Tuning an antibody Fv against a DUF1918 domain, swap by swap

The starting design was a 227-residue antibody Fv, and the modelling could not place it on its target with any confidence. That target was a DUF1918 domain-containing protein from Actinomycetota, and the sequence used may be just one domain of it.

Target: MLNNGIGAQPYAPEPMPKGTRVRVRNTLGSWAGGFEIVGVDHTGYRLRRVSDGVVLPMPIVATEVRKS

Starting design: VH: EVQLVESGGGLVQPGGSLRLSCAASGFSISEFVMHWVRQSPGKGLEWVARINPRAGNIRYADSVKGRFTISADTSKNTAYLQMNSLRAEDTAIYYCSRTLDLFDPYLAYWGQGTLVTVSS VL: DIQMTQSPILLSASVGDRVTITCRASQDVDTQLAWYQQRTNGSPRLLIYSASTLQSGVPSRFSGSRSGTDFTLTISSLQPEDIADYYCQQADSPNYTFGAGTKVEIK

Modelled complex:
Amino acid sequence: MLNNGIGAQPYAPEPMPKGTRVRVRNTLGSWAGGFEIVGVDHTGYRLRRVSDGVVLPMPIVATEVRKS
Amino acid sequence: EVQLVESGGGLVQPGGSLRLSCAASGFSISEFVMHWVRQSPGKGLEWVARINPRAGNIRYADSVKGRFTISADTSKNTAYLQMNSLRAEDTAIYYCSRTLDLFDPYLAYWGQGTLVTVSS
Amino acid sequence: DIQMTQSPILLSASVGDRVTITCRASQDVDTQLAWYQQRTNGSPRLLIYSASTLQSGVPSRFSGSRSGTDFTLTISSLQPEDIADYYCQQADSPNYTFGAGTKVEIK
Repeated sequence: MLNNGIGAQPYAPEPMPKGTRVRVRNTLGSWAGGFEIVGVDHTGYRLRRVSDGVVLPMPIVATEVRKS
Repeated sequence: EVQLVESGGGLVQPGGSLRLSCAASGFSISEFVMHWVRQSPGKGLEWVARINPRAGNIRYADSVKGRFTISADTSKNTAYLQMNSLRAEDTAIYYCSRTLDLFDPYLAYWGQGTLVTVSS
Repeated sequence: DIQMTQSPILLSASVGDRVTITCRASQDVDTQLAWYQQRTNGSPRLLIYSASTLQSGVPSRFSGSRSGTDFTLTISSLQPEDIADYYCQQADSPNYTFGAGTKVEIK
């Protein structure tokens, strides 16, 4: 069986590329906009708020990030 | 409770200098972006500068670049605005402000303001 | 810089009236818009952020909405304590910009 032989990754969408403008789900369940992706790994996206340059201190899991 | 208290305003001649202070309490300025915003009858509210003390990121409005310097002393929990080469159009009430939270950059907390008058 | 065009400049209304203030951005700012209230001799007070989210402690008669680059602040039933200047502000670009303001008064 070659590498994982397990089905494709049809359920793991392609990561959004660096520079993509996104919204992040805040602690109230609302979407906070004005972010861009500055990094991505298997744990999530590294995000920077464009208006003031703040980089969030932790990666954000993909389910809490959506394209603006 | 969050409080911001500006000081250092006054009357100064064109070309002069002033240093404004923004003493913060109820939070650590190292955890938030701090802003200066000014208000004048001619131009209304105008954003001036911001600093992220943790990361060291600084930005200025074009109208003040090269003349104003924003800084922060986290040990005193105080932000500063050094204003040099002052002009009449810099006459305004100067407010310091803090952002709402980690995700939202809106100016949720404001001091009472300090008046700067630049006049011959 | 993104220009924020606010109207009307002056709004006279009676207590109990529904009042509407508008703000147009010169380009798309998504939902990155705030509304501030400033009473005479007071500092600005955040009312609405992210175009429509009510800040804690702000009465529910205040609301915000967006249609494209047009933003609206509504006071459903004007109260005497709502006499103030109102400003919109975009926070989508690094150079924050404010509208010129709307003075609200009771006639």

All structures here were computed, and every verdict on binding came from a predicted interface score, never a measurement. H: and L: mark the binder's heavy and light chains, each numbered sequentially, and residues without a prefix belong to the target. Each step was made on the incumbent, the best design up to that point.

Step 1 combined L:T31S in CDR-L1 with L:P94S in CDR-L3, and the result was inferior by the score. Losing a methyl group and a rigid proline left the Fv as unsettled as before, so there were no reliable contacts to explain the drop.

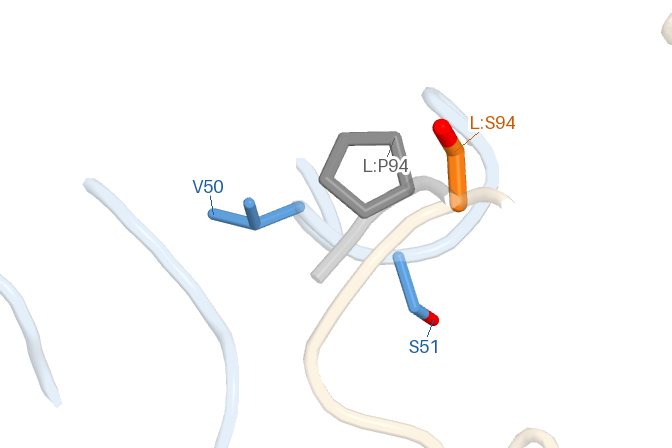
L:P94S beside target Val50 and Ser51, with the old side chain gray, the new one orange and target residues blue. Each close-up shows one of several predicted models, with close polar atoms joined by dashes; the description keeps to bonds found in a majority of the models.

Step 2 tried H:D101E and H:F103D in CDR-H3, a pair predicted to be harmful. It lengthened one acid and replaced an aromatic ring with another acid. Giving up nonpolar surface may have been costly, but neither design had a trustworthy pose to check that against.

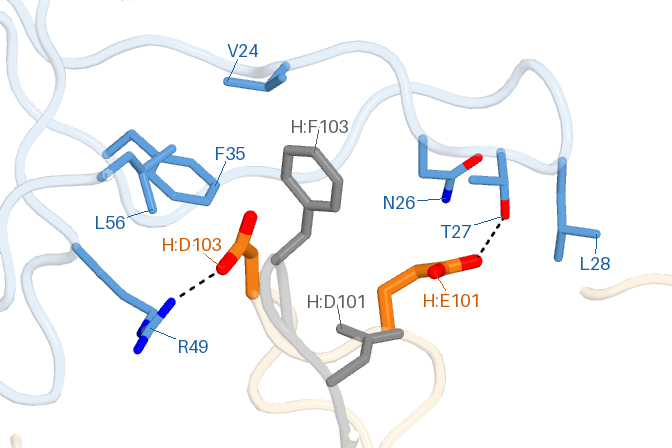
H:F103D and H:D101E with target Val24, Asn26, Thr27, Phe35, Arg49 and Leu56.

With H:V33I, H:P105L and L:Y96K in step 3, predicted affinity was lower. These swaps touched CDR-H1, CDR-H3 and CDR-L3 at once, and the placement remained uncertain, so none could be singled out. The starting design stayed the incumbent.

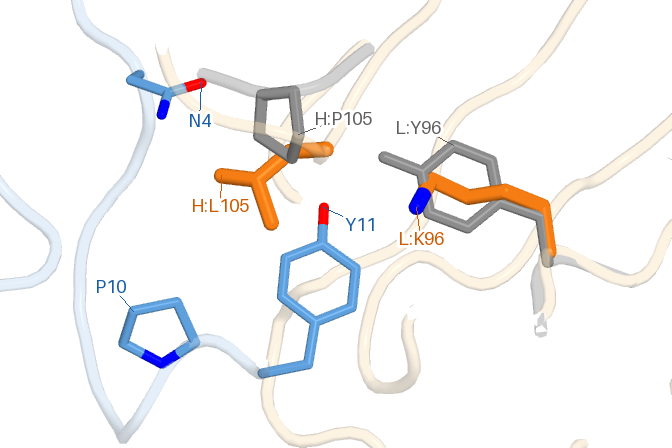
H:P105L and L:Y96K near target Asn4, Pro10 and Tyr11, with the old binder laid onto the new pose.

Step 4 was a lone CDR-H3 swap, H:L102E, and it was predicted to be helpful. A definite pose emerged, with H:Glu102 forming a backbone hydrogen bond to the strand residue Arg49. In that pose H:Phe103 lay against Val24, Asn26, Thr27, Phe35 and Leu56, H:Asp101 hydrogen-bonded to Thr27, and L:Asp30 formed a salt bridge with Arg21. A backbone bond needs no particular side chain, so the contacts did not reveal why glutamate helped. This design became the incumbent.

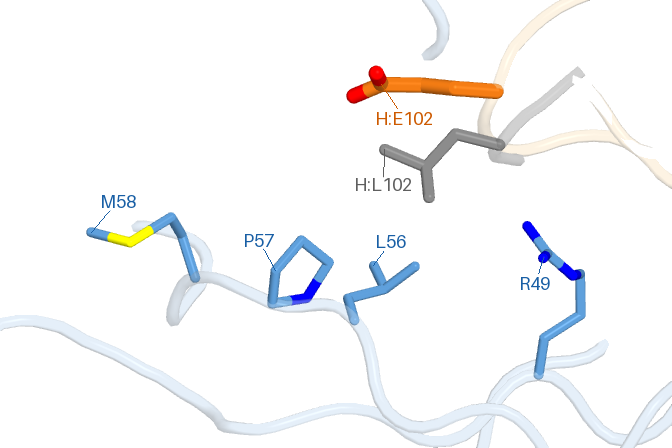
H:L102E among target Arg49, Leu56, Pro57 and Met58.

Step 5 paired H:E102R with L:D30S in CDR-L1 and proved inferior by the score. The pose became unreliable, taking with it the bond from H:Glu102 to Arg49 and the salt bridge from L:Asp30 to Arg21. Both swaps made the binder more positive opposite an arginine-bearing surface, a plausible cause, though their shares could not be separated.

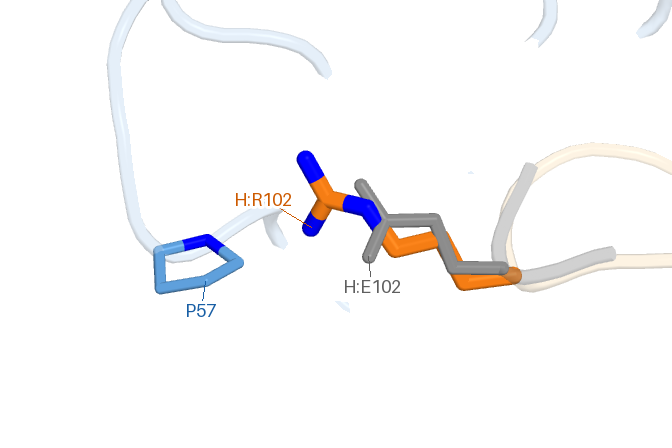
H:E102R next to target Pro57.

In step 6, H:V33N and H:D101Y gave a lower predicted affinity. H:Val33 had only grazed Arg49 and Asp52, whereas H:Asp101 had made hydrogen bonds to Thr27, including to its backbone. The variant had no dependable placement. A bulky tyrosine may have been unable to reproduce those short polar contacts, but the asparagine could also have contributed.

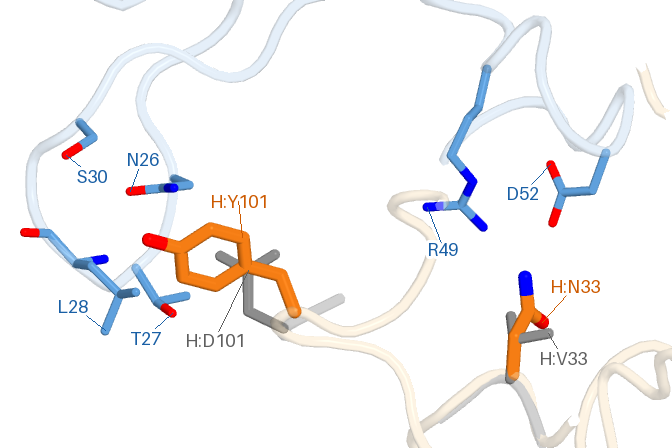
H:D101Y and H:V33N near target Asn26, Thr27, Arg49 and Asp52, with the variant laid onto the earlier design's pose.

Step 7 brought in H:R54K, H:F103Y and H:D104Y, and the trio was superior by the score. The CDR-H2 position, H:54, made no consistent target contact with either side chain. H:Tyr103 packed against Asn26 and Ala32, a narrower footprint than the phenylalanine's, and H:Tyr104 kept the aspartate's hydrogen bond to Asn26 and its packing on Ala32.

Elsewhere, L:Asp30 switched its salt bridge from Arg21 to Arg23, H:Asp101 lost a hydrogen bond to Thr27, and L:Gln32 lost one to the Gly34 backbone. These contacts offered no clear account of the gain. All three swaps were carried forward.

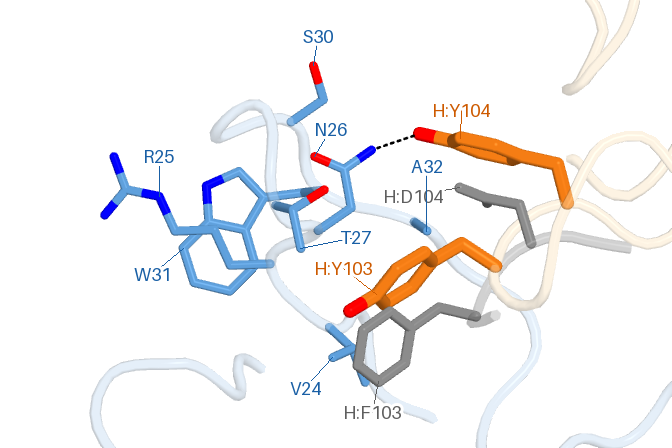
H:F103Y and H:D104Y against target Val24, Asn26, Thr27, Trp31 and Ala32.

Step 8 made H:E102I together with L:S93T, and predicted affinity was higher. H:Ile102 preserved the backbone bond to Arg49 and added packing against the loop residues Val54 and Leu56, while H:Val33 settled onto Asp52. In CDR-L3, the serine had brushed Val50 and Ser51, and the threonine brushed only Ser51. A branched nonpolar side chain meeting two others was the likelier source of the gain, although it was not tested alone and the original leucine had not produced a firm pose. Evidently H:102 did not need an acid. Both swaps were kept.

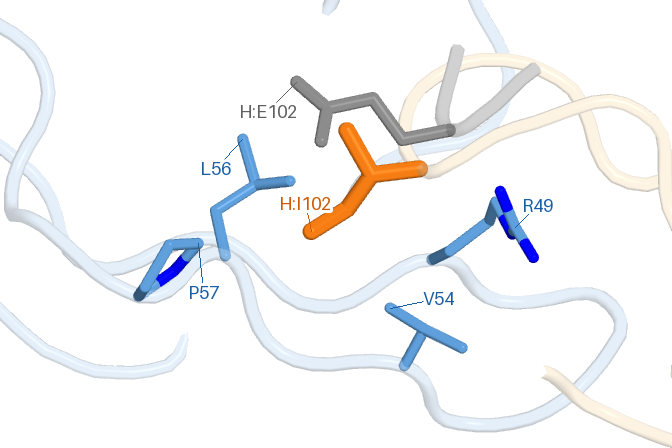
H:E102I with target Arg49, Val54, Leu56 and Pro57.

H:Y103K and L:D30S, tried in step 9, were predicted to be very harmful. By then H:Tyr103 was resting on Val24, Asn26 and Ala32, and L:Asp30 was paired with Arg23. After the swaps the Fv could no longer be placed reliably. A flexible, charged lysine is a poor substitute for a ring on a partly nonpolar patch, and serine cannot form a salt bridge, so either loss might have been responsible.

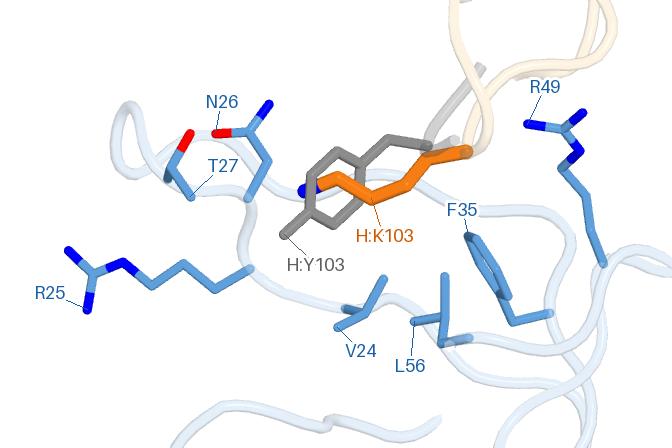
H:Y103K near target Val24, Asn26, Phe35, Arg49 and Leu56, with the variant laid onto the earlier design's pose.

Step 10 joined H:M34I to L:T31D, and the new design was superior by the score. Neither side chain at H:34, in CDR-H1, engaged the target consistently. L:Thr31 had made only glancing contact with Arg23, but L:Asp31 formed a salt bridge with it, while L:Gln32 gave up a hydrogen bond to the Gly33 backbone. The added charge pair was the natural explanation, though an indirect effect of the isoleucine could not be excluded. This became the incumbent.

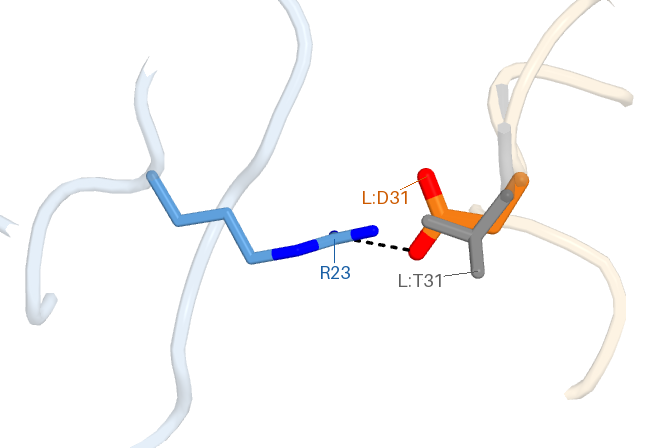
L:T31D facing target Arg23.

Predicted affinity was far lower after step 11, which comprised H:R50G, H:I102F and H:Y103I. In CDR-H2, H:Arg50 had hydrogen-bonded to the Ser51 backbone and leaned on Asp52. H:Ile102 had engaged Arg49, Val54 and Leu56, and H:Tyr103 had covered Val24, Asn26 and Ala32. With all three replaced, no convincing pose remained. Glycine removed a side chain outright, and the other swaps reversed the aliphatic and aromatic order in CDR-H3, so nonpolar character alone apparently could not hold the interface.

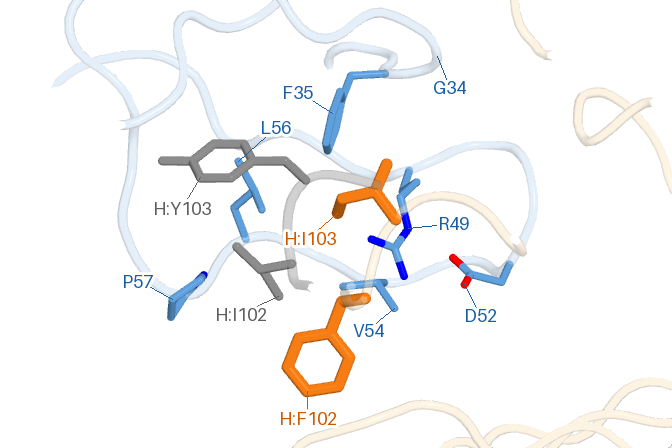
H:Y103I and H:I102F near target Phe35, Arg49, Val54 and Leu56, with the variant laid onto the earlier design's pose.

Step 12 changed only one CDR-L3 residue, L:A91I, and was far inferior by the score. The isoleucine, like the alanine, just skimmed Ser51, but its surroundings shifted. H:Arg50 lost its bond to the Ser51 backbone, H:Ile102 left Leu56, and H:Tyr103 left Val24. In exchange, H:Tyr103 reached Leu56, H:Tyr104 packed on Asn26, and L:Asp31 bonded to the Gly33 backbone. In this setting the extra bulk seems to have disturbed its neighbours without gaining a useful contact of its own.

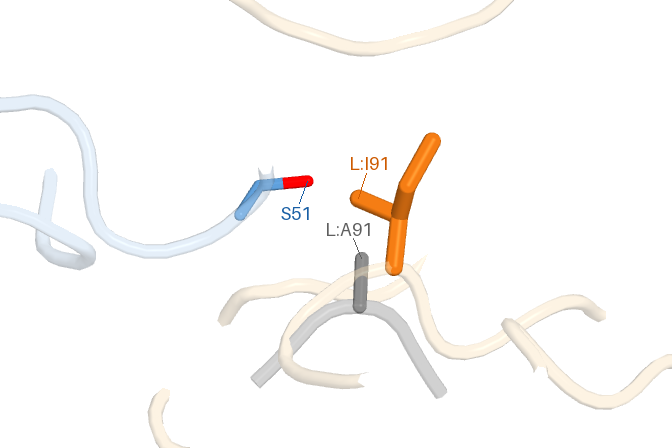
L:A91I beside target Ser51.

Step 13, H:R50K with L:T93Y, was predicted to be harmless, leaving the score about where it was. H:Lys50 reproduced the arginine's hydrogen bond to the Ser51 backbone and its packing on Asp52, suggesting that either long basic side chain could serve. L:Tyr93 hardly met Ser51, just like the threonine. The incumbent was retained.

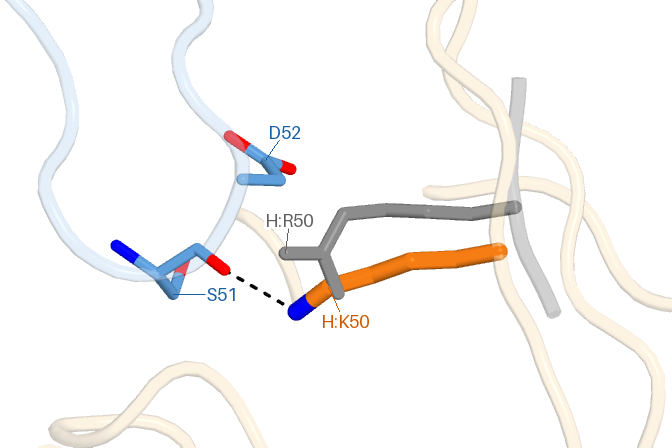
H:R50K with target Ser51 and Asp52.

Step 14 combined H:Y103W with L:A91I, and predicted affinity was higher. H:Trp103 packed against Val24, Asn26 and Leu56, trading the tyrosine's Ala32 contact for a larger nonpolar partner. L:Ile91 now made a backbone hydrogen bond to Ser51, where the alanine had scarcely made contact. L:Tyr96 gained a bond to the Ser51 backbone as H:Arg50 lost its own.

This design differed from that of step 12 only by the tryptophan, which therefore turned a large loss into a gain. Its broader ring could span Val24 and Leu56 together, perhaps letting CDR-L3 seat against Ser51. Whether the isoleucine added anything was unresolved, since tryptophan was not tried without it. Both were carried forward.

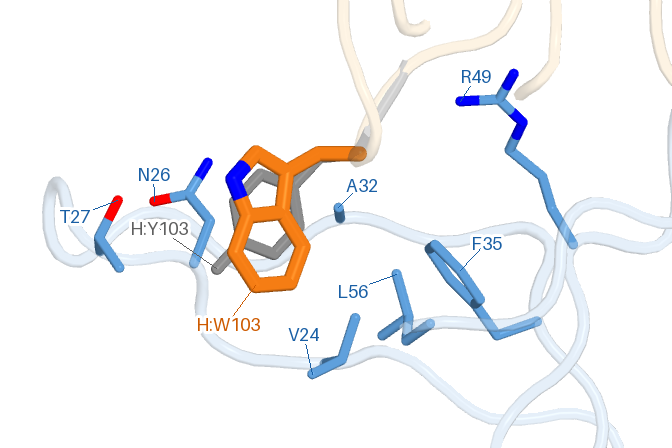
H:Y103W among target Val24, Asn26, Ala32, Phe35, Arg49 and Leu56.

The single CDR-H1 swap of step 15, H:V33F, was predicted to be severely harmful. The phenylalanine kept the valine's packing on Asp52 and reached Val54 as well, and H:Asn57 gained a bond to the Asp52 backbone. However, H:Asp101 lost its backbone bond to Arg49 and H:Pro105 came off Ser51. The large ring probably won peripheral contacts at the cost of the central fit of CDR-H3.

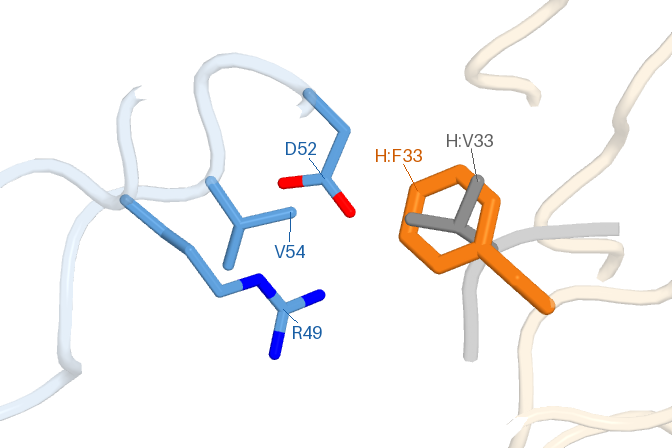
H:V33F near target Arg49, Asp52 and Val54.

The best design overall was the one from step 14, far superior to the start by the score and with a confidently predicted interface. Relative to the start it carried H:M34I, H:R54K, H:L102I, H:F103W, H:D104Y, L:T31D, L:A91I and L:S93T.

Final design: VH: EVQLVESGGGLVQPGGSLRLSCAASGFSISEFVIHWVRQSPGKGLEWVARINPKAGNIRYADSVKGRFTISADTSKNTAYLQMNSLRAEDTAIYYCSRTLDIWYPYLAYWGQGTLVTVSS VL: DIQMTQSPILLSASVGDRVTITCRASQDVDDQLAWYQQRTNGSPRLLIYSASTLQSGVPSRFSGSRSGTDFTLTISSLQPEDIADYYCQQIDTPNYTFGAGTKVEIK

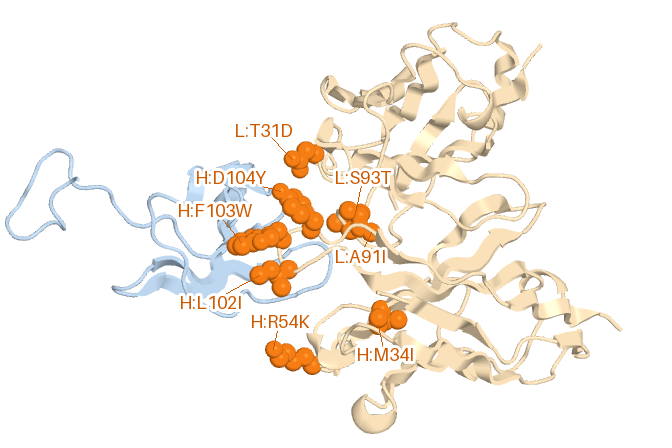
The whole final complex, with the target pale blue, the binder pale orange and side chains that differ from the start as orange spheres.

For this target, the predictions favored an interface centred on CDR-H3, with H:Asp101, H:Ile102 and H:Tyr104 making backbone hydrogen bonds to Arg49 and H:Pro105 packing on Arg49 and Ser51. The preferred side chains were a branched aliphatic at H:102 against Leu56, a large aromatic at H:103 across Val24, Asn26 and Leu56, and a residue at H:104 able to hydrogen-bond to Asn26 and rest on Ala32.

Around that core, the models favored L:Ile91 and L:Tyr96 bonding to Ser51, with a compact valine at H:33 and a long basic residue at H:50 against Asp52. Light-chain acids suited the target's arginines, though the pairings moved: L:Asp30 and L:Asp31 formed salt bridges along the way, while the final model's bridge ran from L:Asp92 to Arg21.

The predictions argued against a bulky ring at H:33, and against isoleucine at L:91 without tryptophan at H:103. Less firmly, because the swaps came in groups, they also disfavored a non-aromatic residue at H:103, arginine or phenylalanine at H:102, glycine at H:50, and removing the acid at L:30.